# A helical minibinder against a response regulator receiver protein

The starting design was a 64-residue minibinder that laid two helices against a response regulator receiver protein from Arcanobacterium haemolyticum. Nothing was tested at the bench: all structures and effects on binding are a model's predictions.

Target: MDTTKKILVYSDNSDVRESVKRAVGRKVGHTSTPIEWVEGATPDGTILKIREAEEACEPFDLLILDAETPKLGGIGLGKMVRDEINEEIPYIVLIARPQDEWLARVARPEAILNYPTDLPQLTTSVESLIG

Starting binder: QSPDDKILEALINRLLSLMENGDDEETIRKVYKVIKTFPPIIKRKRIRRRRKRKKKKKHKKKNN

Structure prediction before any mutation:
């Protein structure tokens, strides 16, 4: 029985959000499990979507967070979600510069990937975390 | 009792080291932005230390 997995992609950059969705696709890796994509472009809008999913008892299964998003990057957003909303939601942080990896580790994401270099590996990470 | 106190102290020390070593402004800015997601550490440490000292004094008074 395949239950749809709900994934939020967070970035102010629509090219990043589109590239992530294309790299992962509409199914979890090699499984038949469908993905429902939700996009977040701003900190407040994204936080609201995550909180609304909690209130509806339909939490996100995975967050994919762009560290380069202005005002509140994916590192800070992930930390805030884990600290204040739901500590169980796994998340992946995308970094533009390899030298930022140590900083991303502060948020304790389940994976840290370089964007766009590691996009081919993204679906493998998604399947490992929620498949 | 924040799980973040050790992490925040390490980030502040790392920020100071980055500034001393002349690392790029982008790295320094990113570290600072992550630090800002933490509550004020000094205020929480003072409250926690005051509570511990009060408990310790209470314990010693009972034993005497």
């Amino acid at each position: 029985m395949d239950t749809t997995k709900k994934i939020l992609v967070y970035s102010d950059n629509s090219d990043v959000r589109e590239s992530v969705k294309r790299a992962v696709g509409r199914k979890v890796g090699h499984t038949s499990t469908p993905i429902e994509w939700v996009e977040g472009a701003t900190p407040d809008g994204t936080i609201l979507k995550i909180r609304e999913a909690e209130e509806a008892c339909e939490p996100f299964d995975l967050l994919i967070l762009d560290a380069e998003t202005p005002k509140l990057g994916g590192i800070g957003l992930g930390k805030m979600v884990r600290d204040e909303i739901n500590e169980e939601i796994p998340y992946i942080v995308l970094i533009a510069r390899p030298q930022d990896e140590w900083l991303a580790r502060v948020a304790r994401p389940e994976a840290i990937l370089n964007y766009p270099t590691d996009l081919p590996q993204l679906t493998t990470s998604v399947e490992s975390l929620i498949g | 009792q924040s799980p973040d106190d050790k992490i925040l102290e390490a980030l502040i020390n790392r920020l100071l080291s980055l500034m001393e070593n002349g690392d790029d402004e982008e790295t320094i800015r990113k570290v600072y932005k992550v630090i800002k997601t933490f509550p004020p550490i000094i205020k929480r440490k003072r409250i926690r230390r005051r509570r511990k000292r009060k408990k310790k004094k209470k314990h010693k008074k009972k034993n005497n």

On binder helix 1, Ile7, Leu11 and Arg14 covered the target's Trp102 and Val106. On helix 2, Val31, Val34, Thr37 and Phe38 extended this surface across the target's Leu103, Ile75, Gly76 and Lys79. Nearby, the binder's Asp24, Glu26, Thr27 and Lys30 met a charged target patch formed by Glu68, Arg97 and Asp100.

Each mutant was made from, and compared with, the parent sequence, meaning the best design so far. All edits were in the binder, and residues numbered above 64 belong to the target.

## The charged patch and helix 1

The first mutant, T27L/K30Y, replaced a threonine hydrogen-bonded to the target's Arg97 and a lysine that formed salt bridges with Glu68 and Asp100. Predicted affinity fell sharply, and no reliable binding pose emerged. Leucine cannot hydrogen-bond through its side chain and tyrosine lacks a positive charge, so either edit could have left charged target groups without partners.

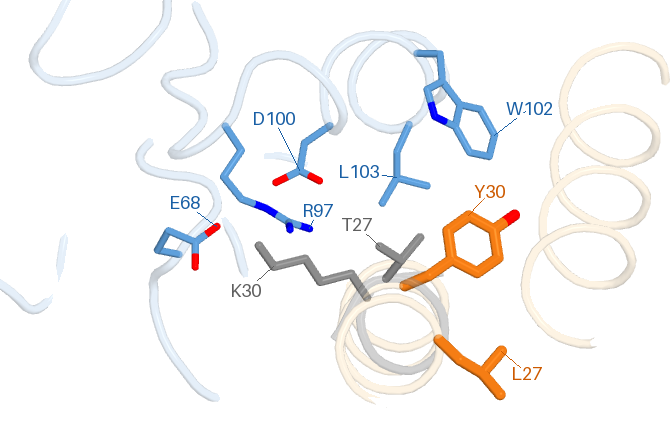
T27L/K30Y near Glu68, Arg97 and Asp100, with old side chains in gray, new ones in orange and target residues in blue. In every panel, a dashed line is a polar contact in that particular model; the text counts only contacts that most of the models share.

In R14M/E26W, the outgoing arginine had rested on the target's Trp102, and the glutamate had paired with Arg97. The modelled interface deteriorated severely, leaving the binder's placement uncertain. Both the salt bridge and a possible attraction between a cation and the tryptophan ring were removed, and their effects could not be separated.

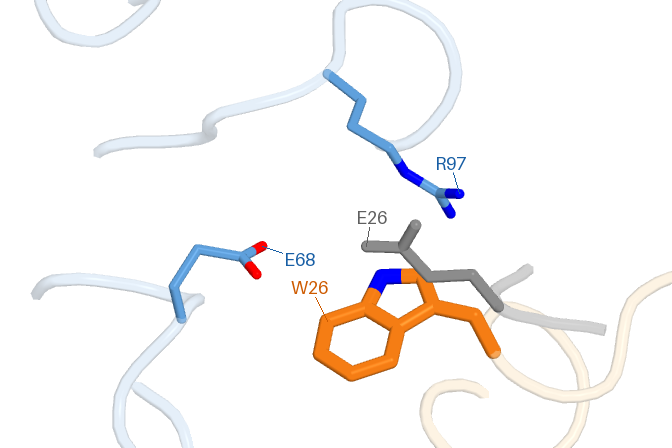
E26W beside the target's Glu68 and Arg97.

L11Y changed a leucine lying against the target's Trp102 and Val106. This edit alone was predicted to impair binding greatly. The model found no convincing complex, perhaps because a rigid ring with a hydroxyl group fitted poorly in this nonpolar space.

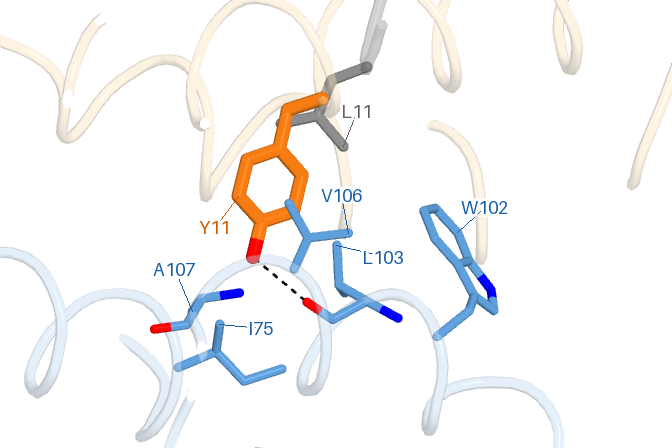
L11Y among the target's Trp102, Leu103 and Val106.

P3E/I7V altered a proline with no lasting target contact and an isoleucine that leaned on Val106. Predicted affinity rose, and the mutant became the parent sequence. Glu3 just reached the target's Arg108, while Val7 only grazed Val106. Charge attraction may have helped, though such faint contacts explained little.

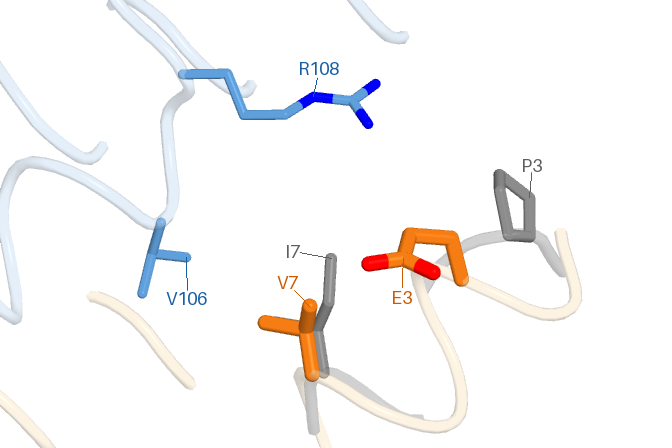
P3E/I7V with the target's Val106 and Arg108.

R14F/E26F put phenylalanines in place of the arginine on Trp102 and the glutamate paired with Arg97. It was expected to reduce affinity drastically. No dependable pose was obtained, suggesting again that hydrophobic groups were poor substitutes for at least one of these charges.

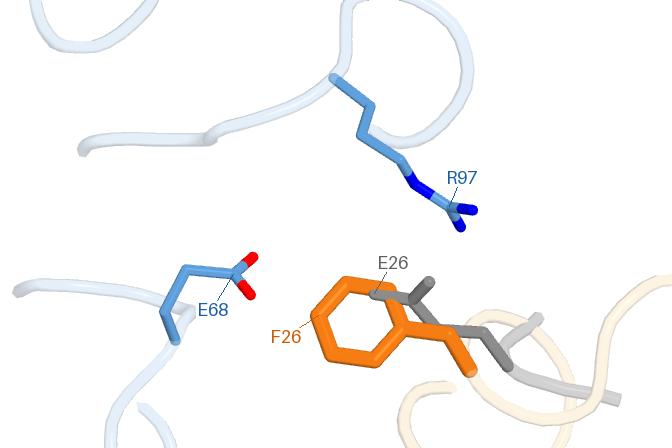
E26F near the target's Glu68 and Arg97.

R14W/T37W combined an edit at the Trp102 contact with one at Thr37, which then touched the target's Gly76 and Met80. Predicted affinity dropped steeply, and the binder had no well-defined position. Because glycine lacks a side chain, Thr37 lay close to the target backbone, where tryptophan may not have fitted. The edit at position 14 could equally have been responsible.

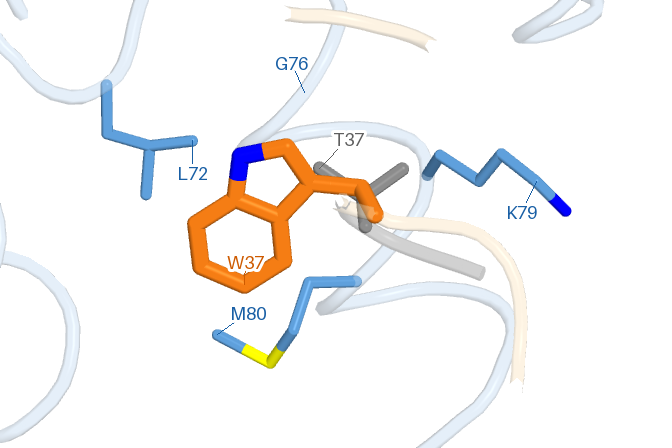
T37W by the target's Gly76 and Met80.

T27S/K30R exchanged the hydrogen-bond partner of Arg97 and the lysine bridging Glu68 and Asp100. The modelled interface improved, and both edits were carried forward. Ser27 kept the hydrogen bond, while Arg30 kept the salt bridges and also lay against Arg97. The binder's Lys33 gained a hydrogen bond to the Thr69 backbone, although Glu26 lost its salt bridge. Preserving the polar chemistry probably allowed this favorable rearrangement.

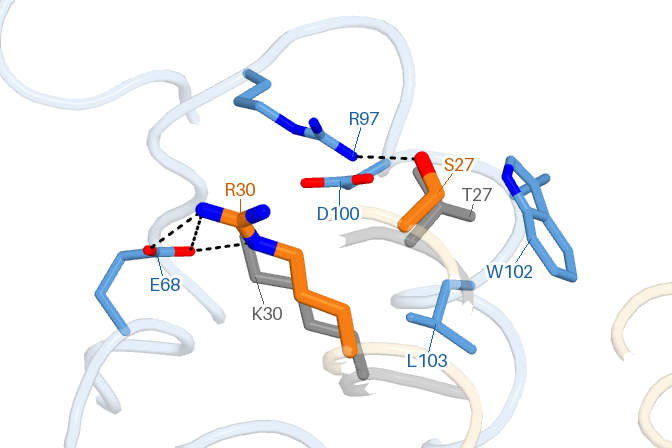
T27S/K30R facing the target's Glu68, Arg97 and Asp100.

## Helix 2 and the tryptophan contact

T37L enlarged the residue sitting on the target's Gly76. It was predicted to diminish binding. Leu37 reached Lys79 as well, but Val34 lost contact with Ile75 and Lys33 lost its bond to Thr69. The longer side chain may have propped helix 2 away from the target.

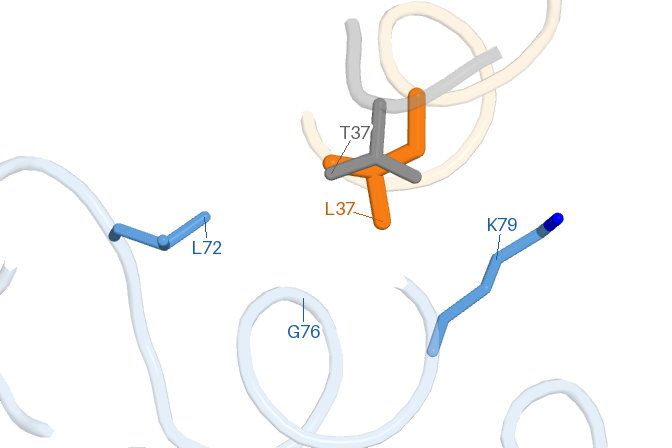
T37L with the target's Leu72, Gly76 and Lys79.

R14W/R30L replaced the arginine on Trp102 and the one bridging Glu68 and Asp100. The modelled interface deteriorated badly, with no trustworthy pose. Leucine could not balance the two acids, a plausible cause, but R14W had also appeared in an earlier mutant that fared as poorly.

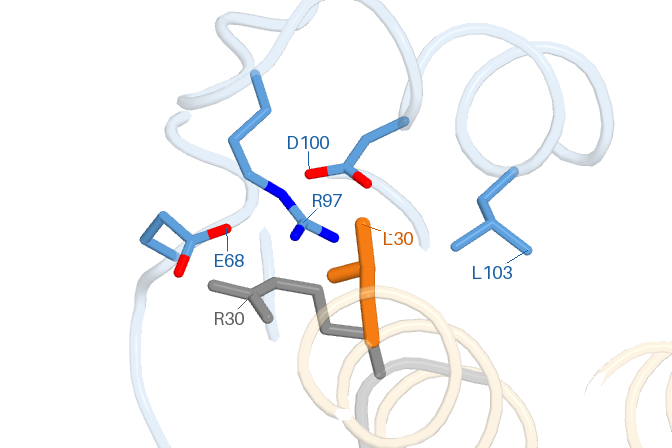
R30L near the target's Glu68, Arg97 and Asp100.

In R14Y/V31T, both original residues had touched the target's Trp102, and the valine had also met Leu103. A large fall in predicted affinity followed, and the binder could not be placed reliably. Threonine resembles valine in shape but would bring a hydroxyl into a nonpolar contact. That cost, the lost charge at position 14, or both may have mattered.

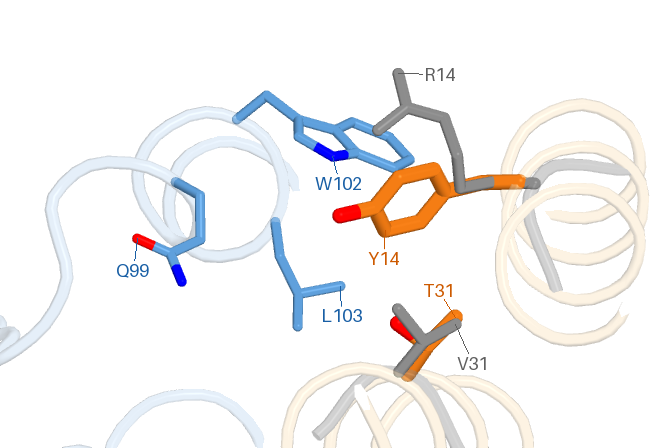
R14Y/V31T around the target's Trp102 and Leu103.

L11M/K33N changed the leucine on Trp102 and Val106 and the lysine bonded to the Thr69 backbone. This pair was predicted to impair binding severely. Met11 retained Val106 but not Trp102, and Asn33 merely brushed Lys71. Asparagine was probably too short to replace lysine, though either lost contact could have contributed.

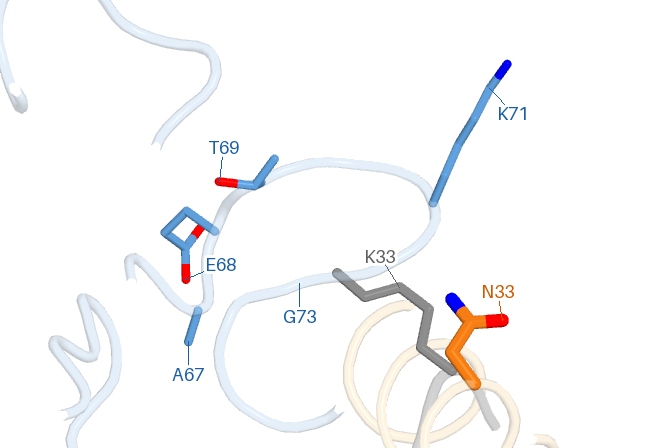
K33N beside the target loop containing Ala67, Thr69 and Lys71.

R14K/T37V edited the residues lying on the target's Trp102 and Gly76. It was expected to enhance affinity and became the parent sequence. Each new side chain kept its predecessor's partner, so the contacts did not reveal the source of the gain. Lysine preserved the positive charge, and valine offered threonine's compact shape without the hydroxyl, which may have suited the site.

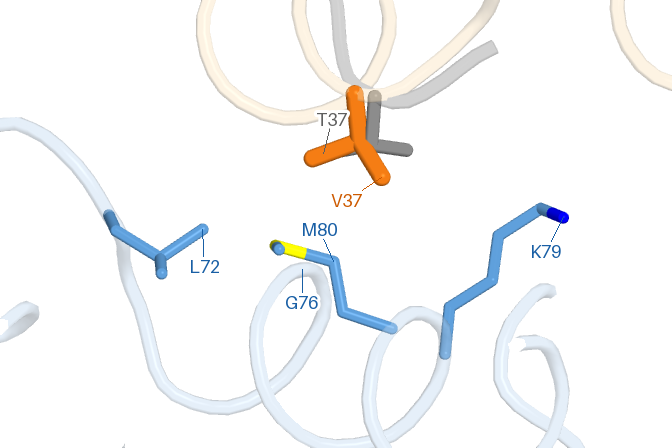
T37V near the target's Leu72, Gly76 and Met80.

## Along helix 2

E26R reversed the charge of a glutamate that by then had only a marginal contact with the target's Arg97. Predicted affinity fell markedly. Arg26 formed a salt bridge with Glu68, and Asp24 formed one with Arg97, but Arg26 also pressed its positive charge against Arg97. Meanwhile, Lys33 lost the backbone hydrogen bonds it had been making to Ala67 and Thr69. These costs apparently outweighed the new ion pairs.

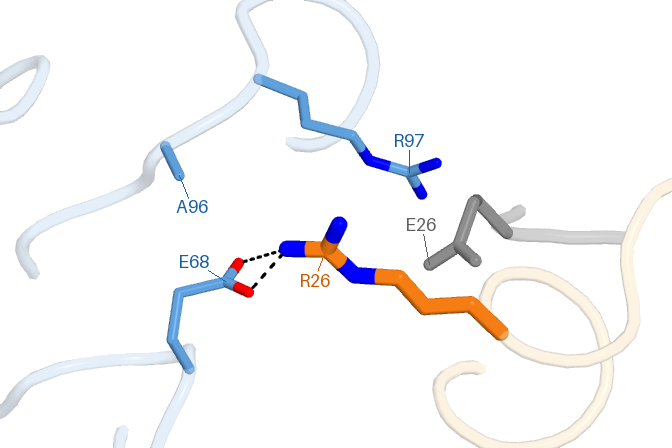
E26R with the target's Glu68 and Arg97.

P39A removed a helix 2 proline that made no steady contact with the target. The edit was predicted to boost binding and was kept. Ala39 made no steady contact either, but Val37 now reached Leu72 and Phe38 reached Ile75 and Ala107, while Leu11 slipped off Val106. Proline cannot donate a backbone hydrogen bond, so alanine may have regularized the helix and seated its neighbors better.

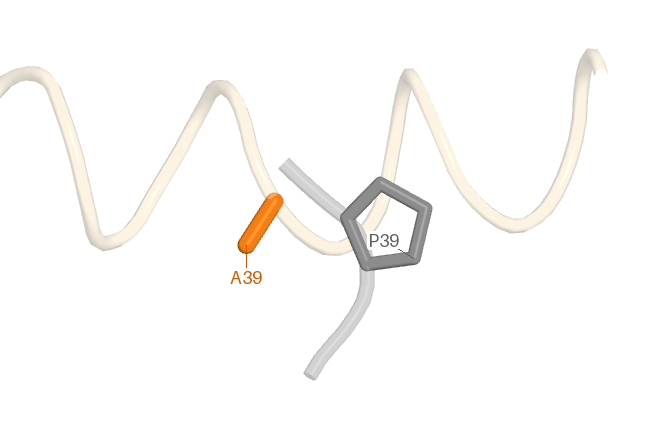
P39A, with no target residue close enough to be drawn.

K14R/E26R restored arginine at the Trp102 contact and replaced the glutamate at the edge of Arg97. The modelled interface deteriorated. Arg14 still lay on Trp102, but Arg26 crowded Arg97, and Lys33 again lost its backbone bonds. The resemblance to E26R alone pointed to position 26 as the likely cause.

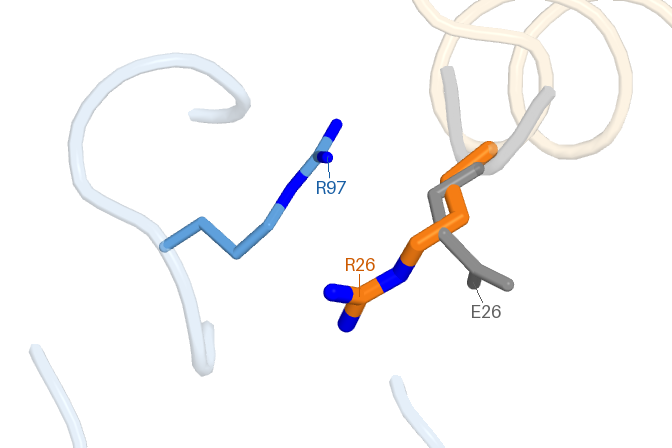
E26R next to the target's Arg97.

V34F substituted a valine nestled against the target's Ile75 and Leu103. It was predicted to diminish binding greatly. Phe34 added contacts with Gly76 and Val106, yet Val31 left Leu103 and Lys33 came away from the target backbone. The ring seemed to make its own contacts by displacing its neighbors.

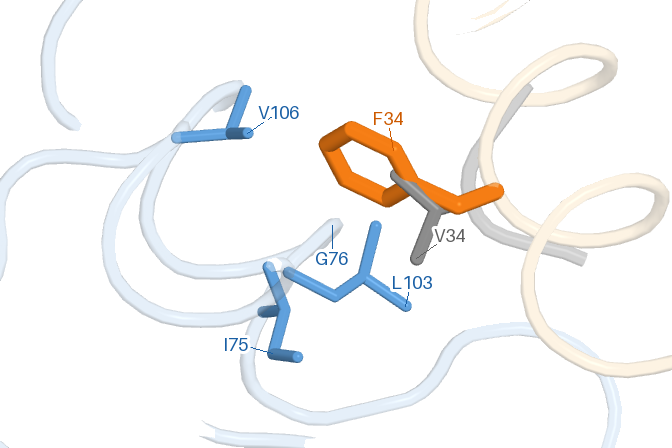
V34F among the target's Ile75, Gly76, Leu103 and Val106.

R30K returned lysine to the position bridging the target's Glu68 and Asp100. Predicted affinity was essentially unchanged, and the parent sequence kept Arg30. Lys30 formed the same salt bridges, suggesting that the positive charge mattered more than which residue supplied it.

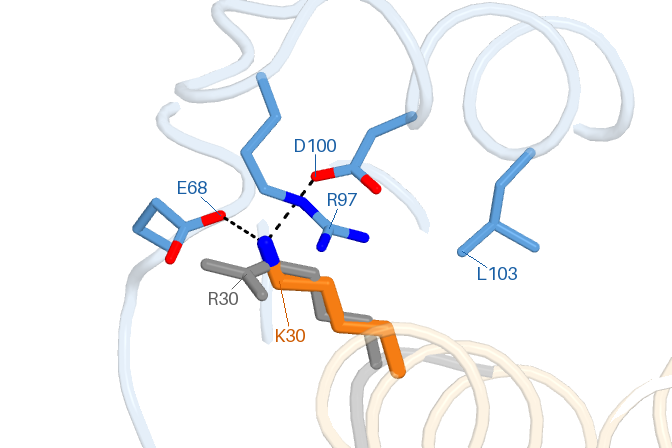
R30K with the target's Glu68, Arg97 and Asp100.

I41L swapped an isoleucine that lay across the target's Lys79, Met80, Asp83 and Glu84. The modelled interface held about level, and the edit was not adopted. Leu41 kept all these partners except Asp83, so the site appeared to tolerate either branching pattern.

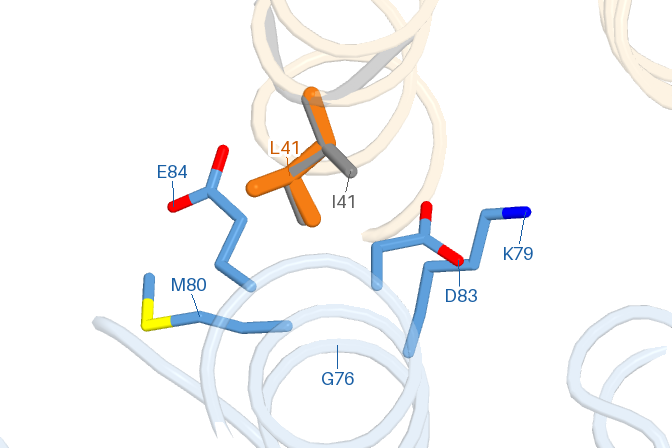
I41L beside the target's Lys79, Met80, Asp83 and Glu84.

## The complete interface

The best design carried P3E/I7V/R14K/T27S/K30R/T37V/P39A. Its predicted affinity was far above that of the starting design, and its interface was modelled with confidence.

Final binder: QSEDDKVLEALINKLLSLMENGDDEESIRRVYKVIKVFAPIIKRKRIRRRRKRKKKKKHKKKNN

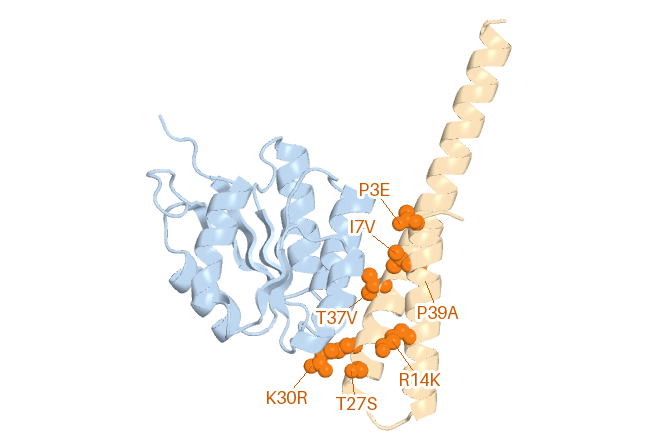
The final complex, with the target in pale blue, the binder in pale orange and side chains that differ from the start as orange spheres.

On the target surface running from Trp102, Leu103 and Val106 to Ile75 and Gly76, the predictions favored closely fitting nonpolar binder residues: Leu11, valines at 7, 31, 34 and 37, and Phe38. Alanine was preferred to proline at 39, and either isoleucine or leucine served at 41.

Around this core, they favored lysine or arginine at 30 for the target's Glu68 and Asp100, a small hydroxyl side chain at 27 for Arg97, and Lys33 for the backbone of Ala67 and Thr69. A long cationic side chain at 14 appeared to suit Trp102, although its replacements were never tested alone. In the final model, the binder's Glu3 also paired with Arg108, and Arg44, Lys45 and Arg48 engaged the target's Asp83 and Glu84.

The predictions argued against tyrosine at 11, phenylalanine at 34, side chains larger than valine at 37 and arginine at 26. With less certainty, they also disfavored hydrophobic replacements at 14, 26, 27 and 30. Extra contacts from a bulkier residue did not raise predicted affinity when its neighbors lost theirs.